# Mutations in a minibinder against a bacterial glutaredoxin

The target was a bacterial glutaredoxin.

Target sequence: MPPVVIYTTAWCPYCIRAKQLLQRKGVDFQEIACDGKPELRAELARKAGSTTVPQIWIGETHVGGCDDLHALERAGKLDALLSA

Starting binder sequence: GEDEEDDEDEEDEFMAFMSRAQRDIEREAKENELTAEVVARIIRRFIRRFASKSDEQEKLLKKLDDIVKTSGGNPEEVFYRFYLLFEKYVLNQ

This is the structural model for those sequences.
Amino acid sequence: MPPVVIYTTAWCPYCIRAKQLLQRKGVDFQEIACDGKPELRAELARKAGSTTVPQIWIGETHVGGCDDLHALERAGKLDALLSA
Amino acid sequence: GEDEEDDEDEEDEFMAFMSRAQRDIEREAKENELTAEVVARIIRRFIRRFASKSDEQEKLLKKLDDIVKTSGGNPEEVFYRFYLLFEKYVLNQ
């Protein structure tokens, strides 16, 4: 199962919603909390092209944010990506 | 299950509610350190506005009190556990 990483902040409902989907899939994801850590926001700008959260990687694939993760689920593509 | 109904309106309302609470919490954080009590105070204000029936309001307030007592003073845990509680309240009716 590929590593799953999610960048979050506190107080972020879309971060919680994204994590809930991953939890329902039984994923043991790594959460990187960006609160008070401008270097992590700068890292997001470089790696994701955006400083917004959540940002999700499954293996080497940059999925995007909460809406992108749920779009993969609606298209029936999320399970396959998690199983790669 | 039958074909799932479009629950978009309930999810939109839930996310809008939580997003407004997020905005107030973040505004407070700019001026003060957040405590579990401060986050709970903000959430109570939103509960009172959302749940117009006193029975439902009191039920949610009691559950929030339990969350505060069991969150070890962690304001982020209070927010997260309230999100889970309120999600069930709105979507699992």

All structures and binding effects described here were computed rather than measured, and they may be mistaken.

## Y80→K

Engineered into the starting binder, the Y80→K mutation tightened predicted binding, and this design became the template. In helix 4, Y80 had rested against target I16, whereas K80 only grazed it. Binder Y83 gained a contact with target R17. Removing a bulky ring may have let the neighbouring side chains settle better against the target.

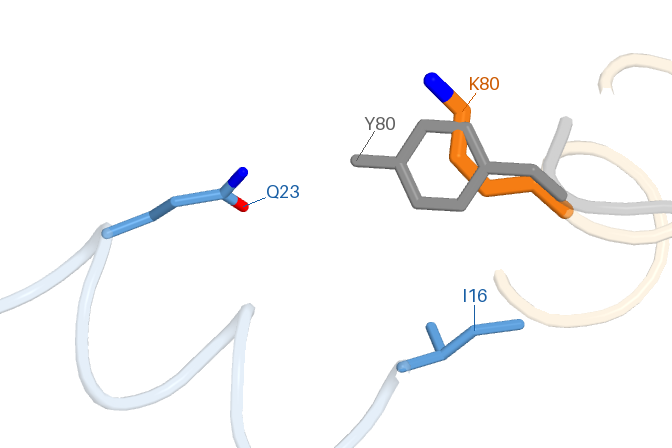
Y80→K near target I16 and Q23, with the old side chain in gray, the new one in orange and target residues in blue. Each close-up shows one of several predicted models, with close polar atoms joined by dashes; the text follows the consensus of the predictions, so the two can differ.

## V39→L, E76→S and Y83→I

In the variant with V39→L, E76→S and Y83→I, predicted recognition of the target was poorer, and the template was kept. L39 in helix 2 and S76 in helix 4 hardly reached target W11, which their predecessors had both packed against, and S76 lost target A10. I83 retained target P13 and I16 but not R17. Binder F79, L84 and E87 made new contacts, although E87 lost its hydrogen bond to target Q20. Looser packing around W11 was a plausible cause.

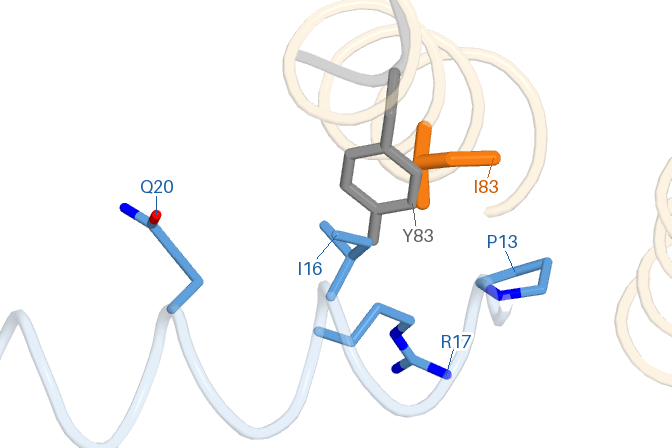
Y83→I beside target P13, I16, R17 and Q20.

## M18→I, L84→M and E87→I

Together, M18→I, L84→M and E87→I greatly weakened predicted binding and were discarded. M18 in helix 1 had lain against target P13, while L84 touched target Q20 and E87 hydrogen-bonded to it. Isoleucine cannot form that bond, but the variant could not be placed reliably on the target, so its contacts offered no explanation.

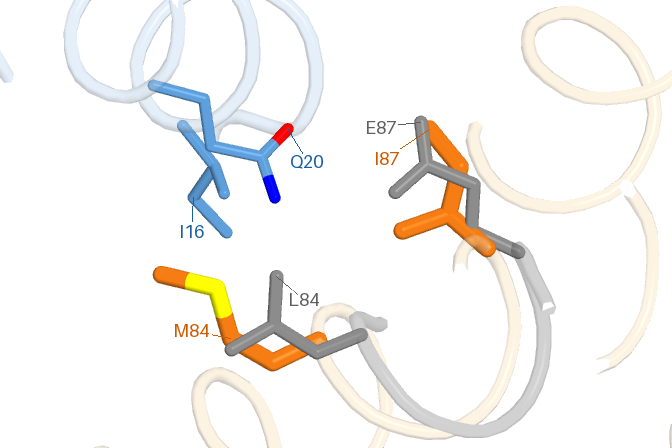
L84→M and E87→I with target I16 and Q20.

## E26→D

Predicted affinity after E26→D stood far below that of the template, which was retained. E26 in helix 1 had packed against target W11, and D26 scarcely touched it. Aspartate keeps the charge but is one methylene shorter, so reach to the indole ring appeared to matter. Its lower helix propensity may also have contributed.

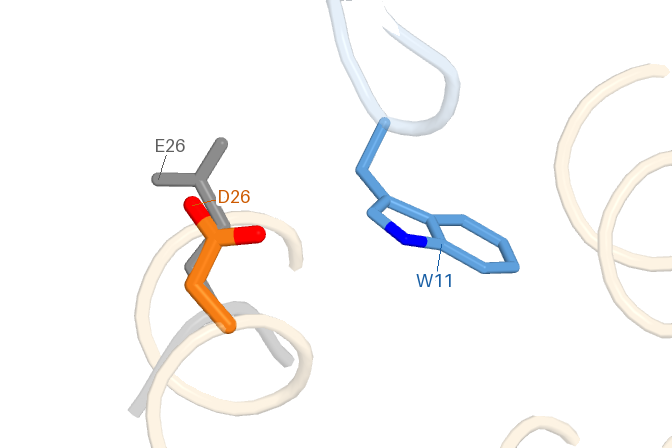
E26→D next to target W11.

## E11→M, E56→S and L84→F

When introduced into the template, E11→M, E56→S and L84→F improved predicted binding and were carried forward. M11 in helix 1 replaced a salt bridge to target R17 with packing against the same residue. F84 kept the contact with target Q20 and also reached target I16, while binder E87 lost its hydrogen bond to Q20. Position 56 in helix 3 had no lasting target contact in either form. Added nonpolar packing may have outweighed the lost polar interactions, though no mutation was tested alone.

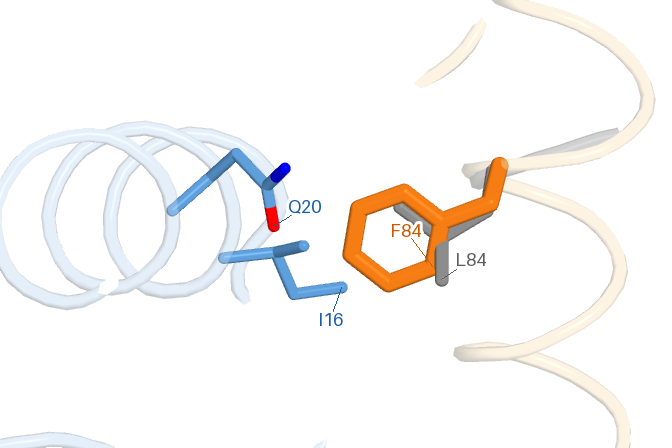
L84→F with target I16 and Q20.

## A21→L, L60→M and E76→Q

For A21→L, L60→M and E76→Q, the computed verdict was improved binding, and this design became the template. Positions 21 and 60 stayed off the interface, and Q76 touched target A10 and W11 just as E76 had, so the contacts did not explain the gain. In the starting model E76 lay near target D35, and removing its charge may have eased repulsion. Changes within the binder's own fold were also possible.

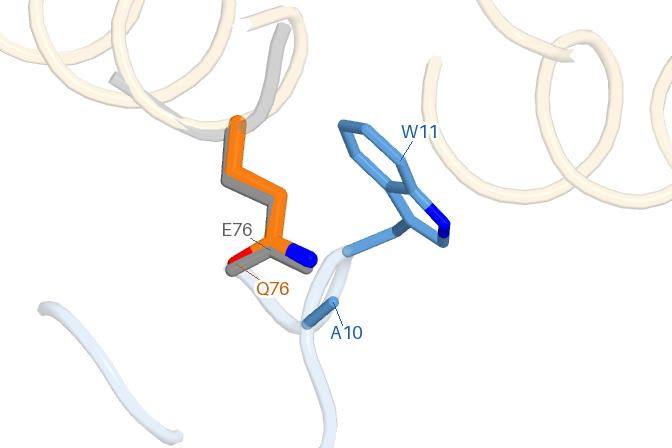
E76→Q beside target A10 and W11.

## Q76→H

Engineered into the template, Q76→H left predicted binding about the same and was not adopted. H76 still lay against target W11 but no longer touched A10, suggesting that the A10 contact was dispensable.

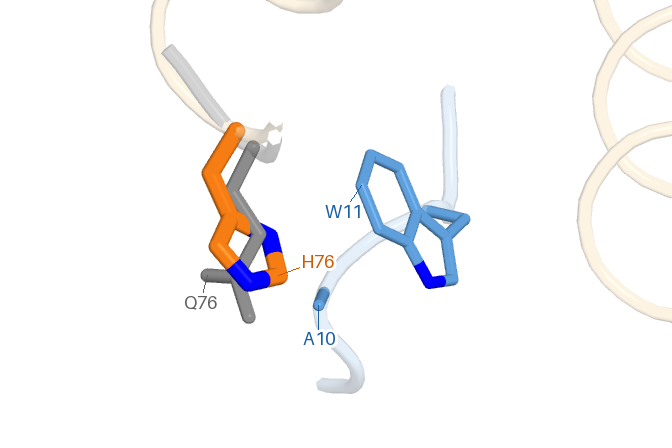
Q76→H beside target A10 and W11.

## S19→F and F79→S

In the S19→F and F79→S variant, predicted recognition was far poorer, and the template stood. S19 in helix 1 had only brushed target P13 and Y14, whereas F79 in helix 4 had spanned target W11 and I16. No dependable model of the complex emerged. Serine may have left a hollow in the hydrophobic contact, or F19 may have crowded the target.

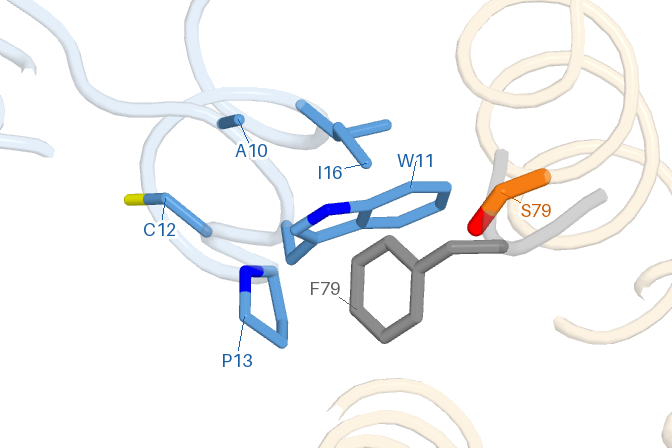
F79→S with target A10, W11, C12, P13 and I16.

## F79→W, Y83→R and F84→L

The combination of F79→W, Y83→R and F84→L sharply weakened predicted binding and was dropped. All the original rings had contacted target I16 from helix 4, with Y83 also covering target P13 and R17. The variant's placement was uncertain. Tryptophan may have been too large, and arginine would have brought a positive charge close to target R17.

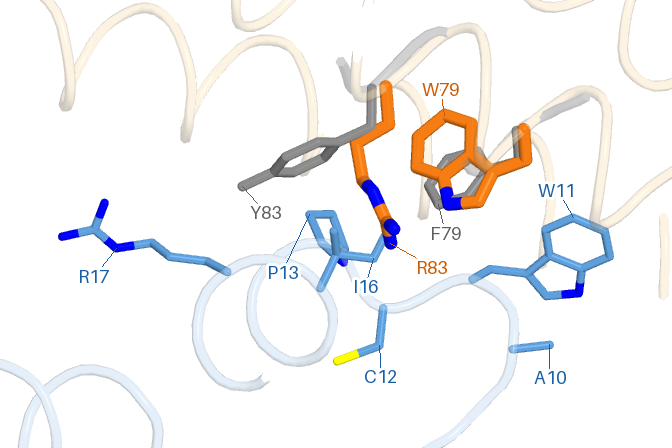
F79→W and Y83→R, laid onto the earlier design's pose, with target W11, P13, I16 and R17.

## M18→H and Y83→M

Predicted affinity after M18→H and Y83→M stood far below that of the template, which remained in place. Both original residues had packed on target P13, and Y83 also on I16 and R17. No trustworthy binding arrangement was found. A more polar residue at 18 and the loss of the ring at 83 may each have suited the proline poorly.

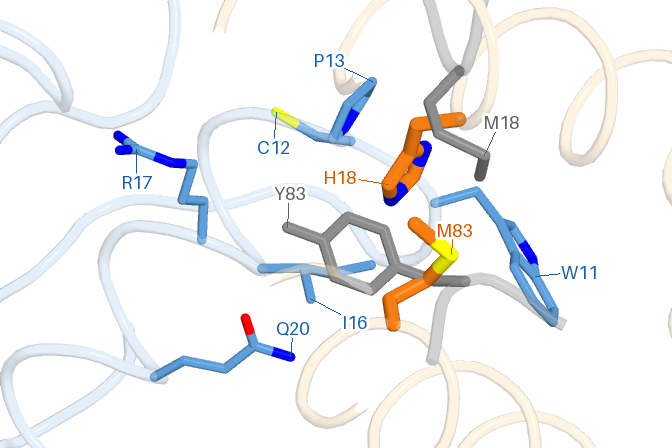
M18→H and Y83→M around target P13, I16 and R17.

## D66→T

When introduced into the template, D66→T had essentially no effect on predicted binding and was not kept. This matched its location in helix 3, where neither side chain maintained contact with the target.

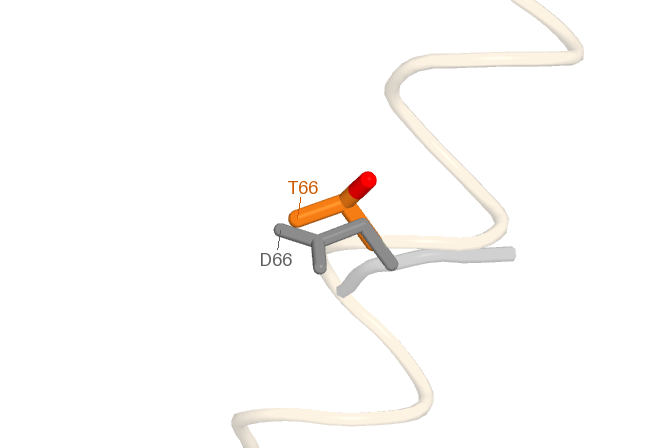
D66→T, with no target residue close enough to be drawn.

## E10→K and F14→V

With E10→K and F14→V, binding was predicted to improve, and the pair entered the template. Neither helix 1 position held a stable target contact before or after, so direct interactions did not account for the result. An indirect effect on this helix, which begins with many acidic residues, was one possibility.

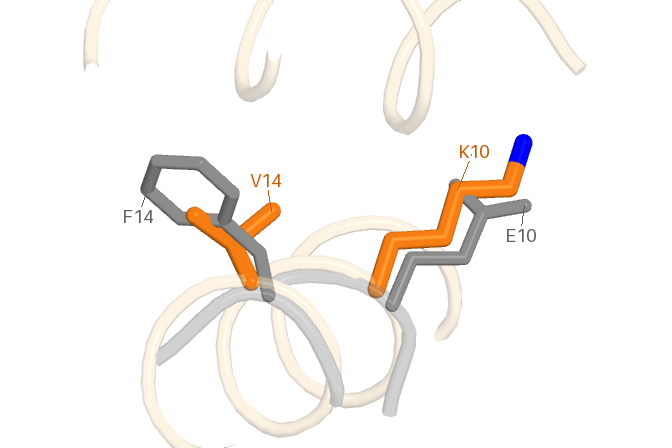
E10→K and F14→V, with no target residue near enough to be shown.

## M15→V, Q76→V and F84→T

Engineered into the template, M15→V, Q76→V and F84→T loosened predicted binding and were set aside. V15 in helix 1 kept target Y14 and R17 but lost P13, and T84 lost both I16 and Q20. V76 preserved the contacts of glutamine, while binder E26 slipped off target W11. Binder E8 came to rest on target R74, D12 formed a salt bridge with target R17, and E87 regained its hydrogen bond to target Q20. These additions apparently did not offset the lost packing.

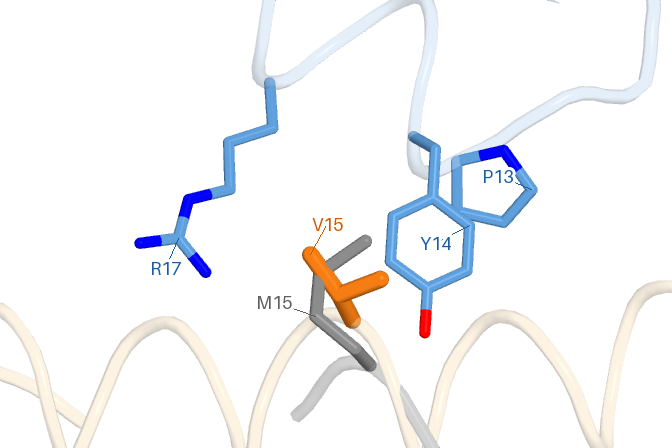
M15→V with target P13, Y14 and R17.

## M11→L and E26→I

In the M11→L and E26→I variant, predicted recognition was poorer, so the template was unchanged. L11 made only marginal contact with target R17, against which M11 had packed, and I26 no longer engaged target W11. Both branched replacements may have lacked the reach of the original side chains.

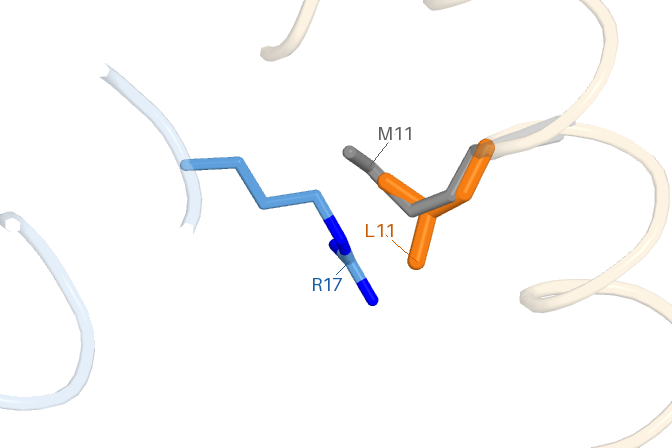
M11→L next to target R17.

## Q22→R, L34→Y and F79→Y

Q22→R, L34→Y and F79→Y strongly weakened predicted binding and were not retained. R22 in helix 1 preserved the hydrogen bond to the backbone of target W11, and all the new residues, including Y34 in a loop, still packed on W11. However, R22 and Y79 both lost target P13, and binder E26 lost W11. The larger side chains may have distorted the fit around these target residues.

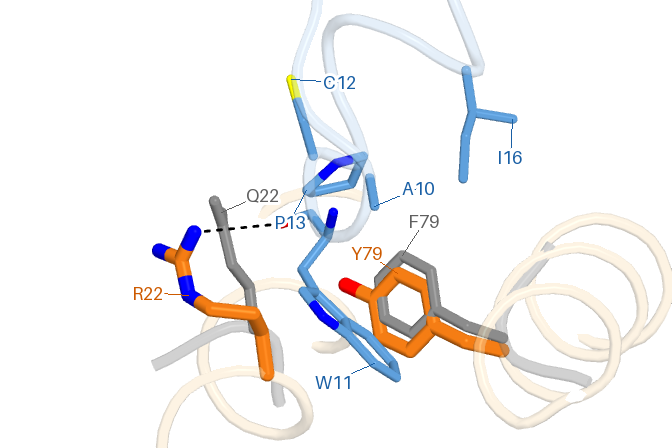
F79→Y and Q22→R with target W11, P13 and I16.

## M18→D, I25→V and E26→F

Predicted affinity after M18→D, I25→V and E26→F stood far below that of the template, and the design was abandoned. Along helix 1, M18 had covered target P13, while I25 and E26 lined target W11. The new complex could not be modelled with confidence. A charge against the proline and a reshaped wall beside the tryptophan were both plausible causes.

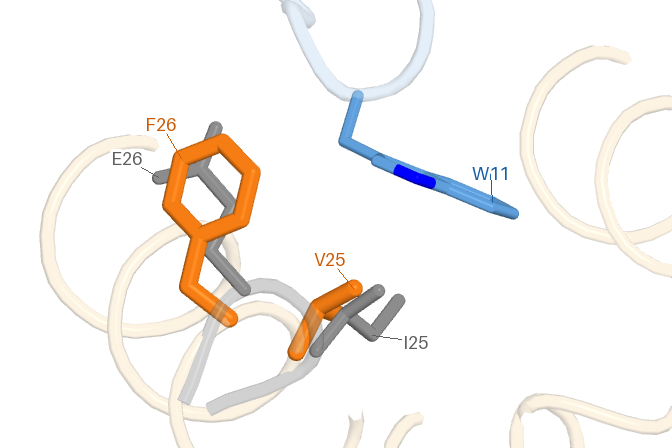
E26→F and I25→V next to target W11.

## M15→F, S19→N and E26→A

When introduced into the template, M15→F, S19→N and E26→A severely impaired predicted binding and were rejected. F15 kept target P13, Y14 and R17, and N19, like serine, only skimmed P13 and Y14. A26 no longer reached target W11, and binder Q22 lost target P13. The result was consistent with the need for reach at position 26, although the other mutations may have contributed.

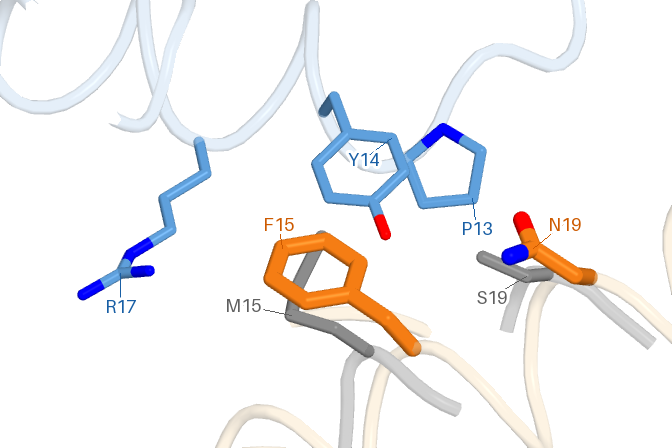
M15→F and S19→N with target P13, Y14 and R17.

## S19→T and Q76→R

For S19→T and Q76→R, the computed verdict was steady binding, and the template was kept. T19 stayed at the fringe of target P13 and Y14, and R76 packed on target A10 and W11 as glutamine had. Position 76 thus seemed to tolerate a positive charge.

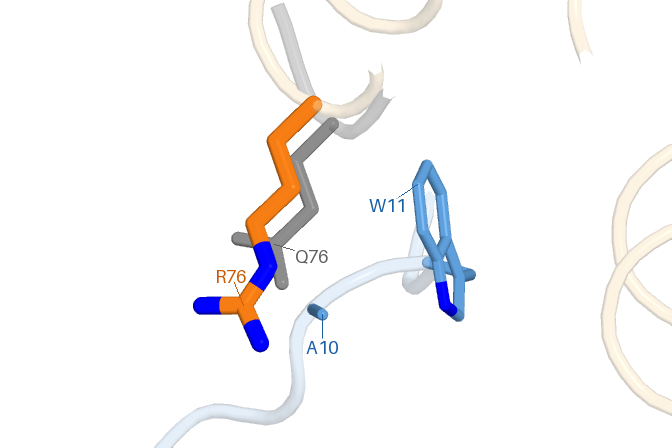
Q76→R beside target A10 and W11.

## The final design

The best design combined E10→K, E11→M, F14→V, A21→L, E56→S, L60→M, E76→Q, Y80→K and L84→F. It was predicted to bind far better than the starting binder, with a confidently modelled interface that included a salt bridge from binder E8 to target R74.

Final binder sequence: GEDEEDDEDKMDEVMAFMSRLQRDIEREAKENELTAEVVARIIRRFIRRFASKSDSQEKMLKKLDDIVKTSGGNPQEVFKRFYFLFEKYVLNQ

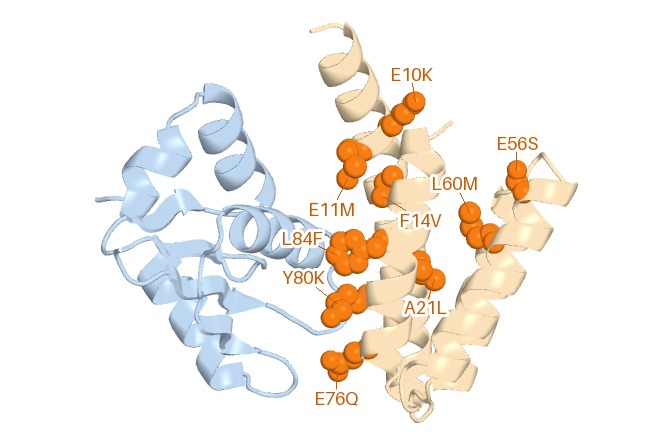
The final complex, with the target in pale blue, the binder in pale orange and side chains that differ from the start as orange spheres.

## What the target wants from a binder

The predictions favored close packing around target W11 and the adjoining helical surface of P13, Y14, I16, R17 and Q20. W11 was enclosed by binder I25, L34, V39, P75 and F79, together with Q22, which hydrogen-bonded to its backbone, and E26. Position 26 gave the clearest lesson, since shortening its glutamate alone caused a large predicted loss. Position 76 accepted glutamine, histidine or arginine.

On the target helix, the predictions favored long, flexible methionines at binder positions 11, 15 and 18, aromatic rings at 79, 83 and 84, and lysine over tyrosine at 80. The E11 salt bridge and the E87 hydrogen bond appeared expendable when packing increased.

The models argued against shortening the side chains that reach W11, crowding its pocket, or replacing M18, F79 or Y83, since every design that changed one of those residues fared worse. Most of this evidence came from combined mutations, so it applied more firmly to these patches than to any single position.